Researcher: The target is a ubiquitin Mut7-C domain-containing protein from an Anaerolineae bacterium, possibly just one domain of it, and the site is formed mainly by strands and neighbouring loops.

The target sequence: MQKVSEVEVTFQLHTILQVQTPNGRITALRHRMVNGQSIEDALQDLGIQISPEETLIVVNRQNVGVDYQPKDGDVIHLIPAIAGG

The starting antibody Fv: VH: DVQLQESGPSLVKPSQTLSLTCSVTGDSNSNSILSWIRKFPGNRLEYMGYVEPDGGANYNPSLKSRISITRDTSKNQYYLDLNSVTTEDTATYYCANEKTGYWGQGTLVTVSA VL: DIVLTQSPATLSVTPGNSVSLSCRASQSVYSHLHWYQQKSHESPRLLIKYASERMSGIPSRFSGSGSGTDFTLSINSVETEDFGMYFCQQDFIAPFTFGGGTKLEIK

Where do the two meet?

Modeller: All structures and rankings here come from computation, with no affinity measured. Numbering is sequential along each chain, with no antibody scheme applied. VL CDR-L3 runs along target I26, A28 and R30, while CDR-L1 and CDR-L2 face the stretch from R30 to R32, along with E6 and E8. VH CDR-H2 meets target Q12, T27, R61, V75 and H77, and VH E98 forms a salt bridge with R30. Each variant is compared with the baseline, the best design so far.

Researcher: What happens with VL Q27S, H32Y and I93W together?

Modeller: The variant ranks far lower. In the baseline, VL Q27 hydrogen-bonds to target N23, VL H32 rests against R30 and H31, and VL I93 against I26. Serine shortens the reach, while the larger aromatic rings may crowd the interface. No reliable pose emerges, so the blame can't be divided.

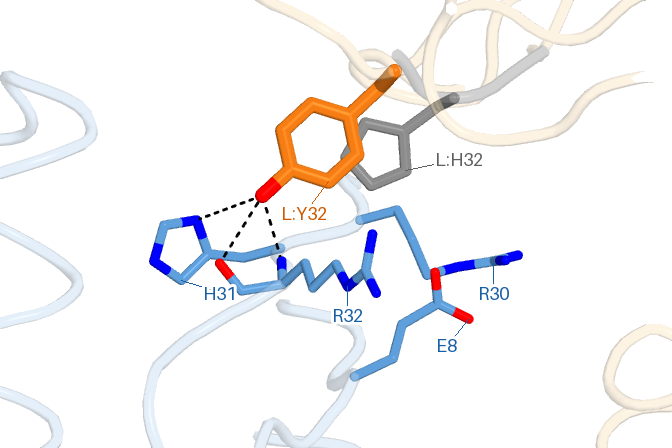
VL H32Y near target E8, R30, H31 and R32, with the old side chain gray, the new one orange and target residues blue. In every panel, a dashed line is a polar contact in that particular model; the text goes by what most predictions agree on, which may be fewer bonds.

Researcher: And VH E52S and D54V, with VL I93V?

Modeller: That ranks lower. VH E52 hydrogen-bonds to target Q12 and H77 and touches V75, and VH D54 lies against R61, with a hydrogen bond involving backbone. The swaps remove both carboxylates and trim the VL side chain at target I26. Any of that could matter, but the new contacts are too uncertain to read.

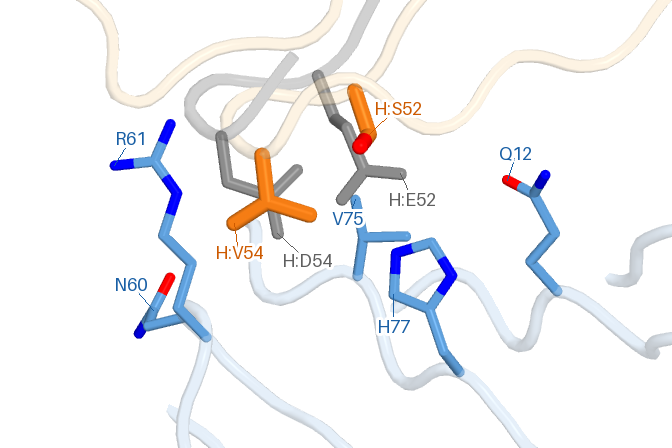
VH D54V and E52S beside target Q12, N60, R61, V75 and H77.

Researcher: How about VH G55D and N58A, plus VL I93W?

Modeller: It ranks far lower, with no dependable placement. VH G55 has no stable target contact to lose, but alanine at VH 58 cannot make asparagine's side-chain hydrogen bonds to target Q12 and T27. VL I93W appears in both steep drops, which makes it a suspect, though other swaps accompany it each time.

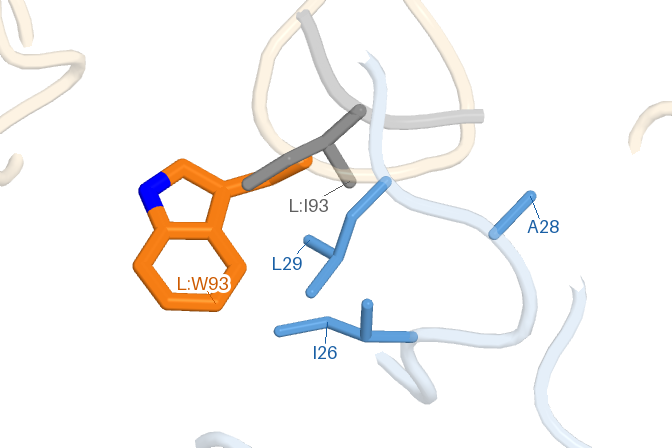
VL I93W with target I26, A28 and L29.

Researcher: What about VH E52D and N58D, with VL S31D?

Modeller: This one ranks higher, and all three swaps enter the baseline. VL S31 has no lasting contact, whereas aspartate there forms a salt bridge with target R32. VH D58 keeps the hydrogen bonds to Q12 and T27 and adds packing on Q12. The shorter VH D52 retains V75 and H77 but lets go of Q12. Nearby, VH D54 gains contact with N60, and VL H32 with R32. The new charge pair is a plausible benefit, though this variant can't separate the swaps.

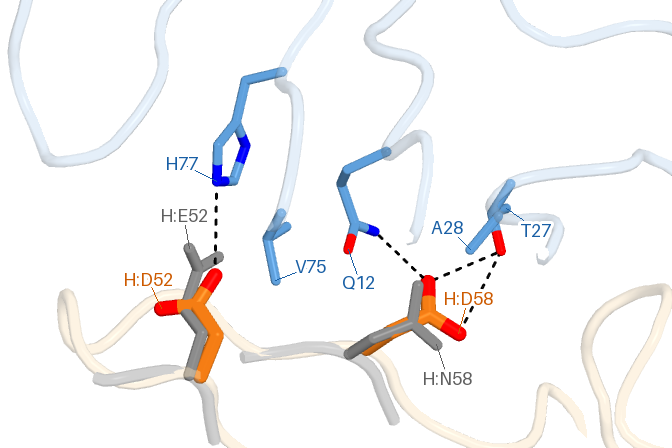
VH N58D and E52D among target Q12, T27, A28, V75 and H77.

Researcher: Now VL Y50K on its own?

Modeller: Far lower in rank. In CDR-L2, the tyrosine hydrogen-bonds to target E8 and packs against both E8 and R32. Lysine makes a salt bridge with E8 but puts a positive charge beside R32, and VL H32 loses its packing on target H31 and R32. A neutral ring seems to suit these oppositely charged neighbours better than a charge that pleases only one.

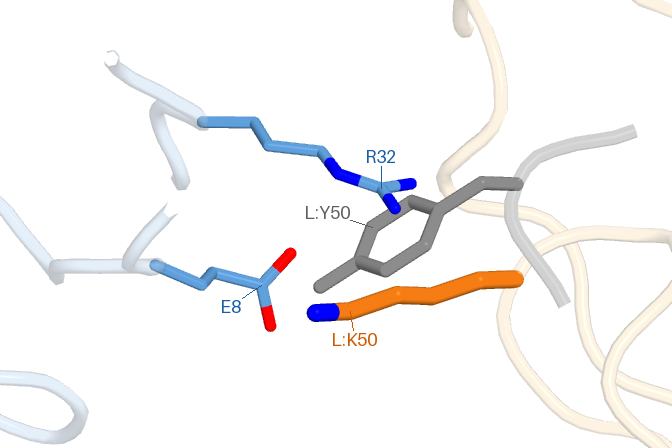
VL Y50K with target E8 and R32.

Researcher: Where do VH E98T, VL F92Y and VL A94W land?

Modeller: They rank far lower, and the pose is unresolved. Threonine gives up the charge with which VH E98 pairs with target R30. VL F92 and A94 make backbone-to-backbone hydrogen bonds with R30 and A28 respectively, and A94 also packs on A28. Such bonds need the chains close together, so a tryptophan might hold them apart, but that effect isn't isolated.

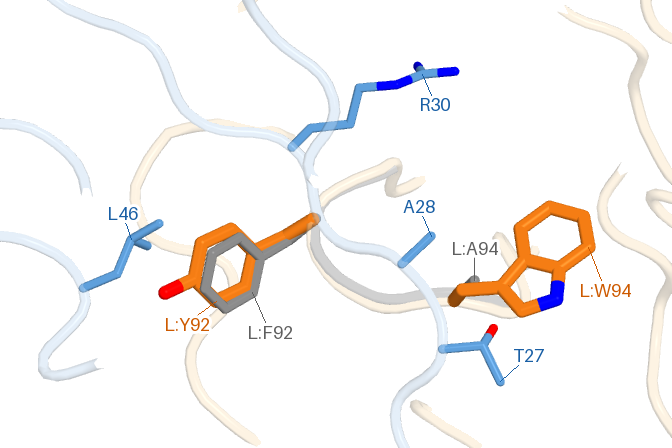
VL F92Y and A94W laid onto the baseline pose, with target T27, A28, R30 and L46.

Researcher: What does VL F96N do?

Modeller: Alone, it makes the design rank far lower. The CDR-L3 phenylalanine lies against target R30, and with asparagine there is no trustworthy pose. An aromatic face can support an arginine's long chain and flat, charged tip, which a small amide probably cannot do as well.

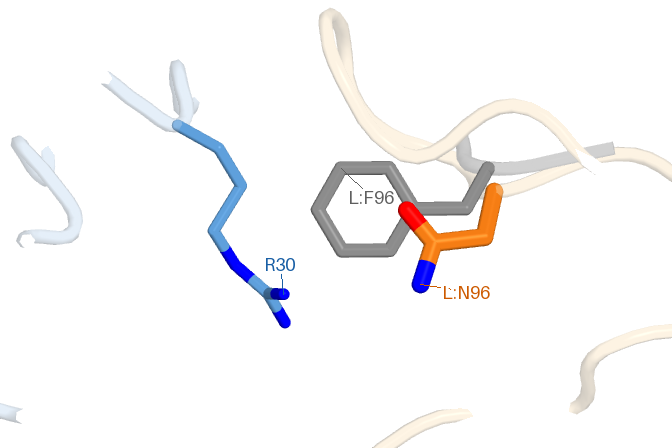
VL F96N next to target R30.

Researcher: And VH A57H combined with VL I93W and A94W?

Modeller: That combination ranks far lower. VH A57 only grazes target Q12, while VL I93 and A94 sit against I26 and A28. Every swap adds bulk, including adjacent tryptophans where CDR-L3 meets the target backbone. Crowding is a reasonable guess, but there is no firm pose to confirm it.

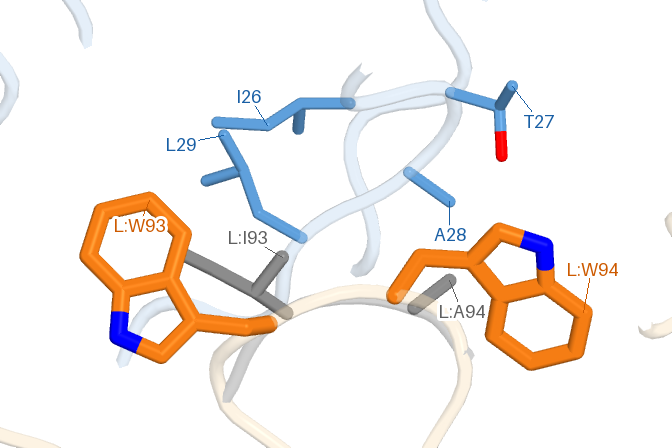
VL I93W and A94W overlaid on the baseline pose, with target I26, T27, A28 and L29.

Researcher: How does VH I33L fare?

Modeller: It ranks lower. Both isoleucine and leucine at this CDR-H1 position pack on target V75. Elsewhere, VH K99 gains a salt bridge with D72, and VH D58 loses its packing on Q12. Isoleucine's branching may fit better, but the contacts don't clearly explain the drop.

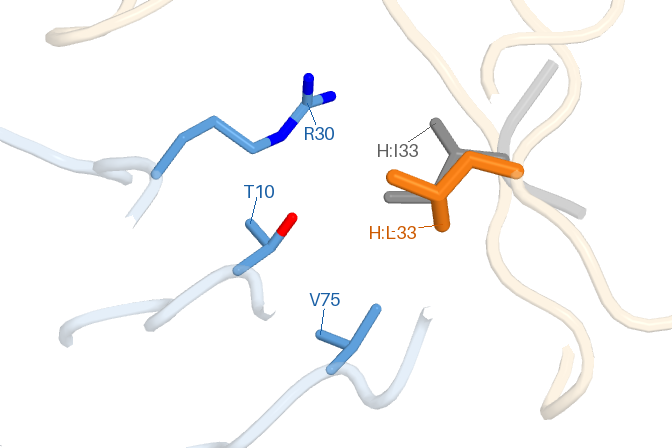
VH I33L near target T10, R30 and V75.

Researcher: What about VL F96S?

Modeller: Serine ranks far lower. It makes no consistent target contact where phenylalanine packs on R30, and VH D58 also loses its packing on Q12. Together with the asparagine result, this suggests that VL 96 needs a sizeable packing surface against the arginine.

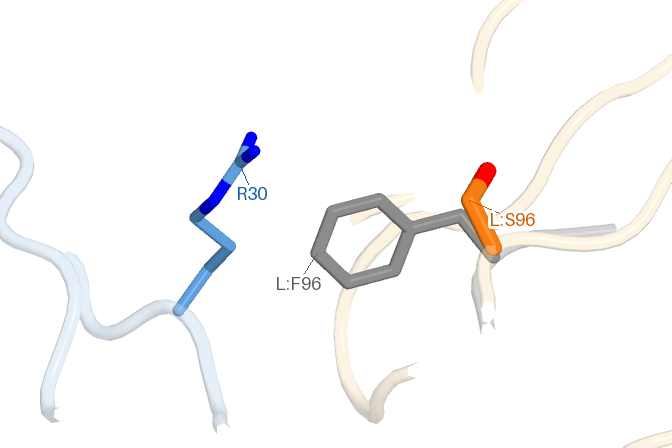
VL F96S beside target R30.

Researcher: And VL Y50S?

Modeller: Lower than the baseline. Serine hydrogen-bonds to target R32, and VL D91 gains packing on R30, but tyrosine's hydrogen bond to E8 and its packing on E8 and R32 disappear. Serine avoids lysine's repulsion, which may be why it costs less, yet neither replaces the ring.

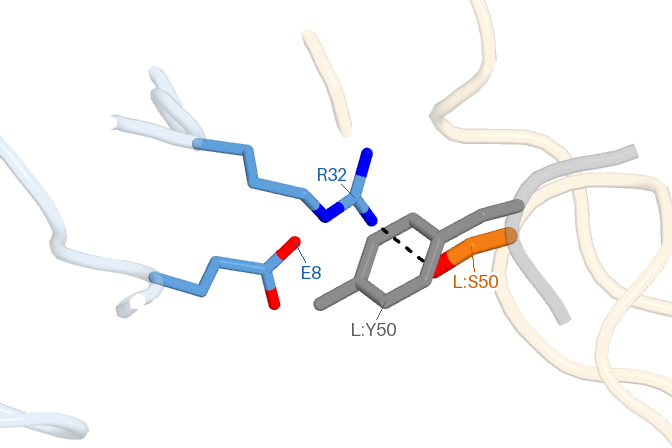
VL Y50S with target E8 and R32.

Researcher: What comes of VH D54F with VL D31S and H32Y?

Modeller: The set ranks far lower and has no convincing pose. In the baseline, VH D54 forms a salt bridge with target R61 and a hydrogen bond to the N60 backbone, while VL D31 pairs with R32. Both acids go, and a larger ring replaces VL H32 against target R30, H31 and R32. Lost charge pairing and crowding could each contribute.

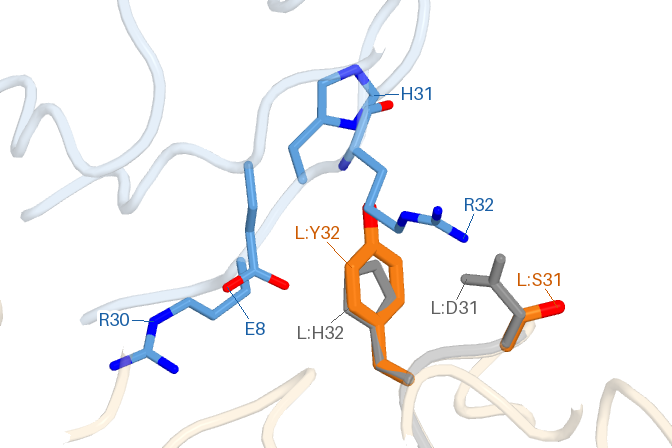
VL H32Y and D31S placed on the baseline pose, with target E8, R30, H31 and R32.

Researcher: How about VL Y50W, D91E and F96E?

Modeller: These rank far lower too. VL D91 pairs with target R30 but is also near the like-charged E8, so a longer acid may fit awkwardly. F96E trades the ring on R30 for yet another acid, and Y50W removes the hydroxyl available to E8. With the pose uncertain, all I can say is that extra negative charge near the arginine doesn't rescue this combination.

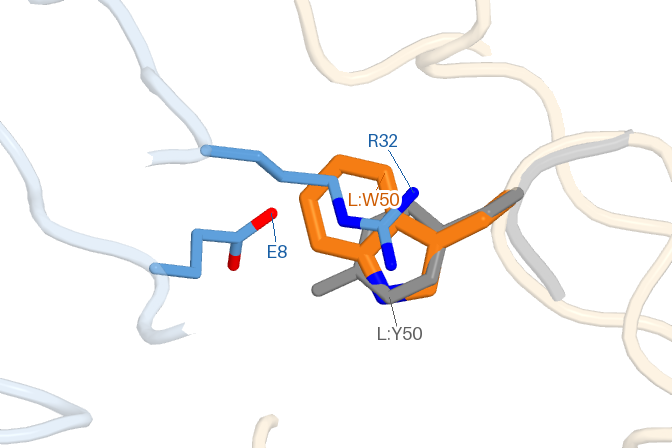
VL Y50W superimposed on the baseline pose, with target E8 and R32.

Researcher: What does VH D52L change?

Modeller: It ranks about level, so aspartate stays. Leucine loses the hydrogen bond to target H77 but keeps the packing on V75 and adds Q12. VH D54 takes over bonding to H77 and loses its packing on N60, while VH I33 loses V75 and VL F92 gains L29. These exchanges appear to balance, so VH 52 need not be acidic.

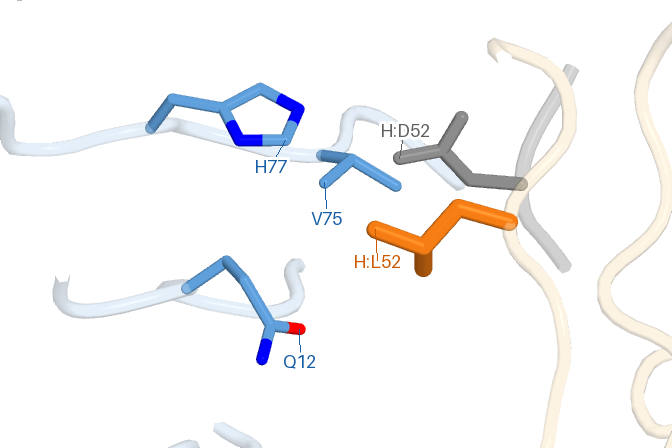
VH D52L among target Q12, V75 and H77.

Researcher: And VL I93V alone?

Modeller: The design ranks lower. Isoleucine packs on target I26, whereas valine, a carbon shorter, loses that contact and only brushes A28 and L29. The extra reach seems to matter for this hydrophobic contact, and its loss may have contributed to the earlier combined variant containing I93V.

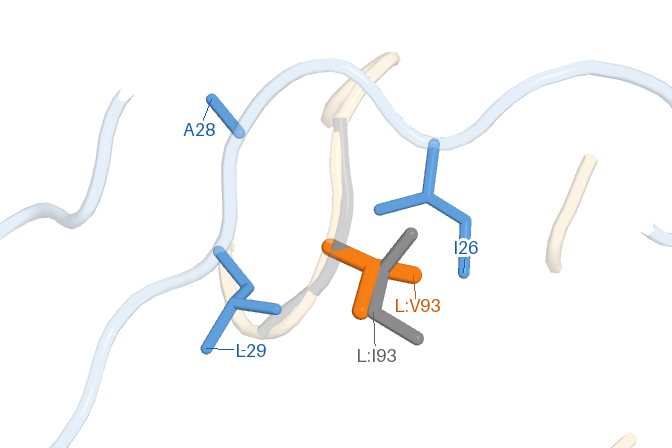
VL I93V near target I26, A28 and L29.

Researcher: What happens with VL H32L?

Modeller: Leucine ranks higher and joins the baseline. Histidine packs on target R30, H31 and R32, and leucine keeps only the arginines. VL D91 gains packing on R30, while VH D58 loses it on Q12. A nonpolar side chain may nestle better against the arginines' hydrocarbon stems, though the contacts alone don't establish that.

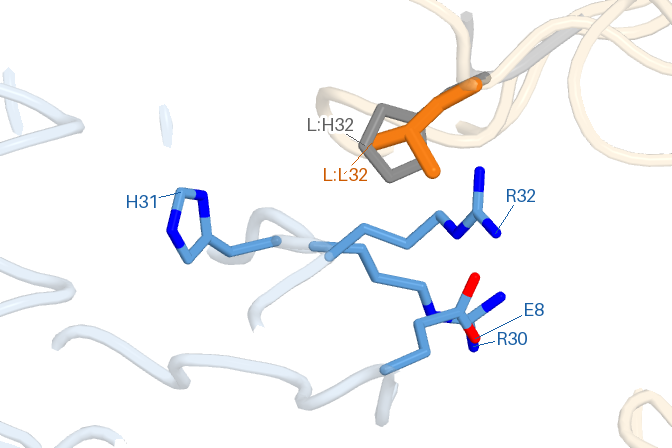
VL H32L with target E8, R30, H31 and R32.

Researcher: What if VL D31S restores the starting serine?

Modeller: Then it ranks far lower, with no credible pose. Serine cannot form the salt bridge that aspartate makes with target R32. This isolates a swap from the earlier trio: at least alongside VL L32, the aspartate matters greatly to predicted binding, probably through that charge pair.

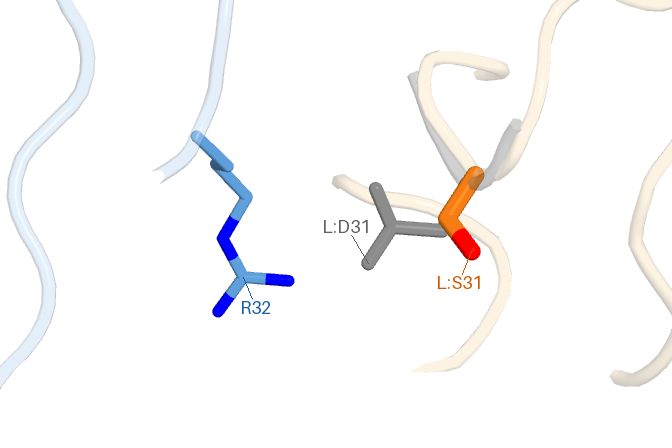
VL D31S laid onto the baseline pose beside target R32.

Researcher: And VH I33V with VL D31E and F92E?

Modeller: That variant ranks far lower. Valine shortens the VH side chain on target V75, and VL E31 keeps the charge facing R32 but changes its reach. F92E puts an acid in place of a ring where the VL backbone bonds to R30. No pose is secure enough to show which does the harm.

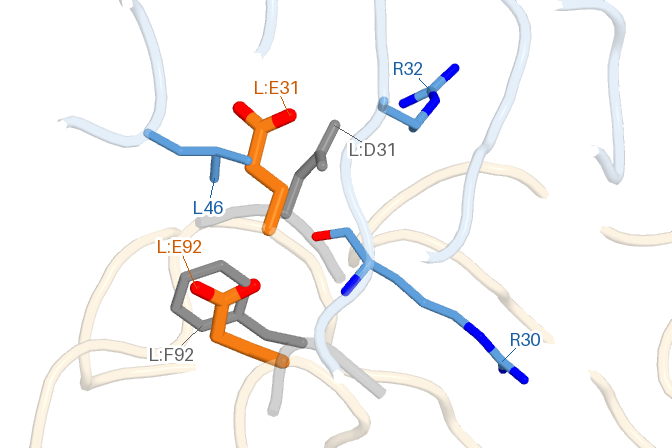
VL F92E and D31E overlaid on the baseline pose, with target R30, R32 and L46.

Researcher: Which design comes out best overall?

Modeller: The one carrying VH E52D and N58D with VL S31D and H32L. It ranks far higher than the start, and its predicted interface is moderately confident.

Its sequence: VH: DVQLQESGPSLVKPSQTLSLTCSVTGDSNSNSILSWIRKFPGNRLEYMGYVDPDGGADYNPSLKSRISITRDTSKNQYYLDLNSVTTEDTATYYCANEKTGYWGQGTLVTVSA VL: DIVLTQSPATLSVTPGNSVSLSCRASQSVYDLLHWYQQKSHESPRLLIKYASERMSGIPSRFSGSGSGTDFTLSINSVETEDFGMYFCQQDFIAPFTFGGGTKLEIK

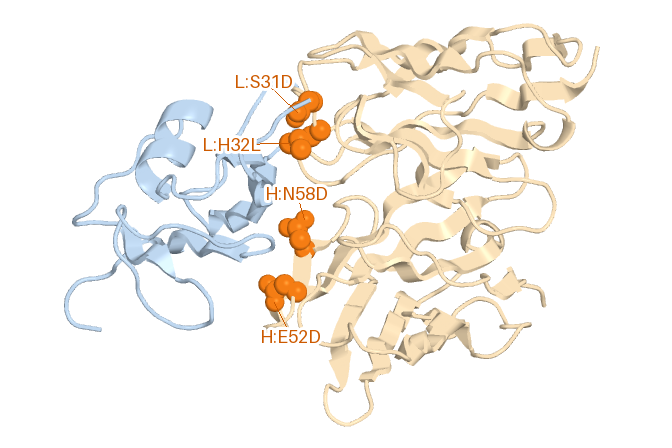
The whole final complex, with the target pale blue, the binder pale orange and side chains that differ from the start as orange spheres.

Researcher: So what does this target want from a binder?

Modeller: The predictions favor surrounding target R30 and R32 with both acids and packing surfaces. R30 pairs with VH E98 and VL D91 and rests on VL F96. R32 pairs with VL D31 and E53 and rests on VL Y50, which also hydrogen-bonds to E8. Leucine at VL 32 packs against both arginines. Single swaps give the clearest support for VL D31, L32, Y50 and F96.

Beyond that, they favor isoleucine at VL 93 for target I26 and at VH 33 for V75. The best design also keeps backbone bonds from VL F92 and A94 to R30 and A28, hydrogen bonds from VH Y50 to Q12 and from VH D58 to Q12 and T27, and VH D54 against N60 and R61. VH 52 accepts aspartate or leucine.

They disfavor small polar residues at VL 50 or 96, lysine at VL 50, shortening VL 93 and losing the acid at VL 31. Tryptophan at VL 93 or 94 and tyrosine at VL 32 also look risky, though that evidence comes only from combined swaps.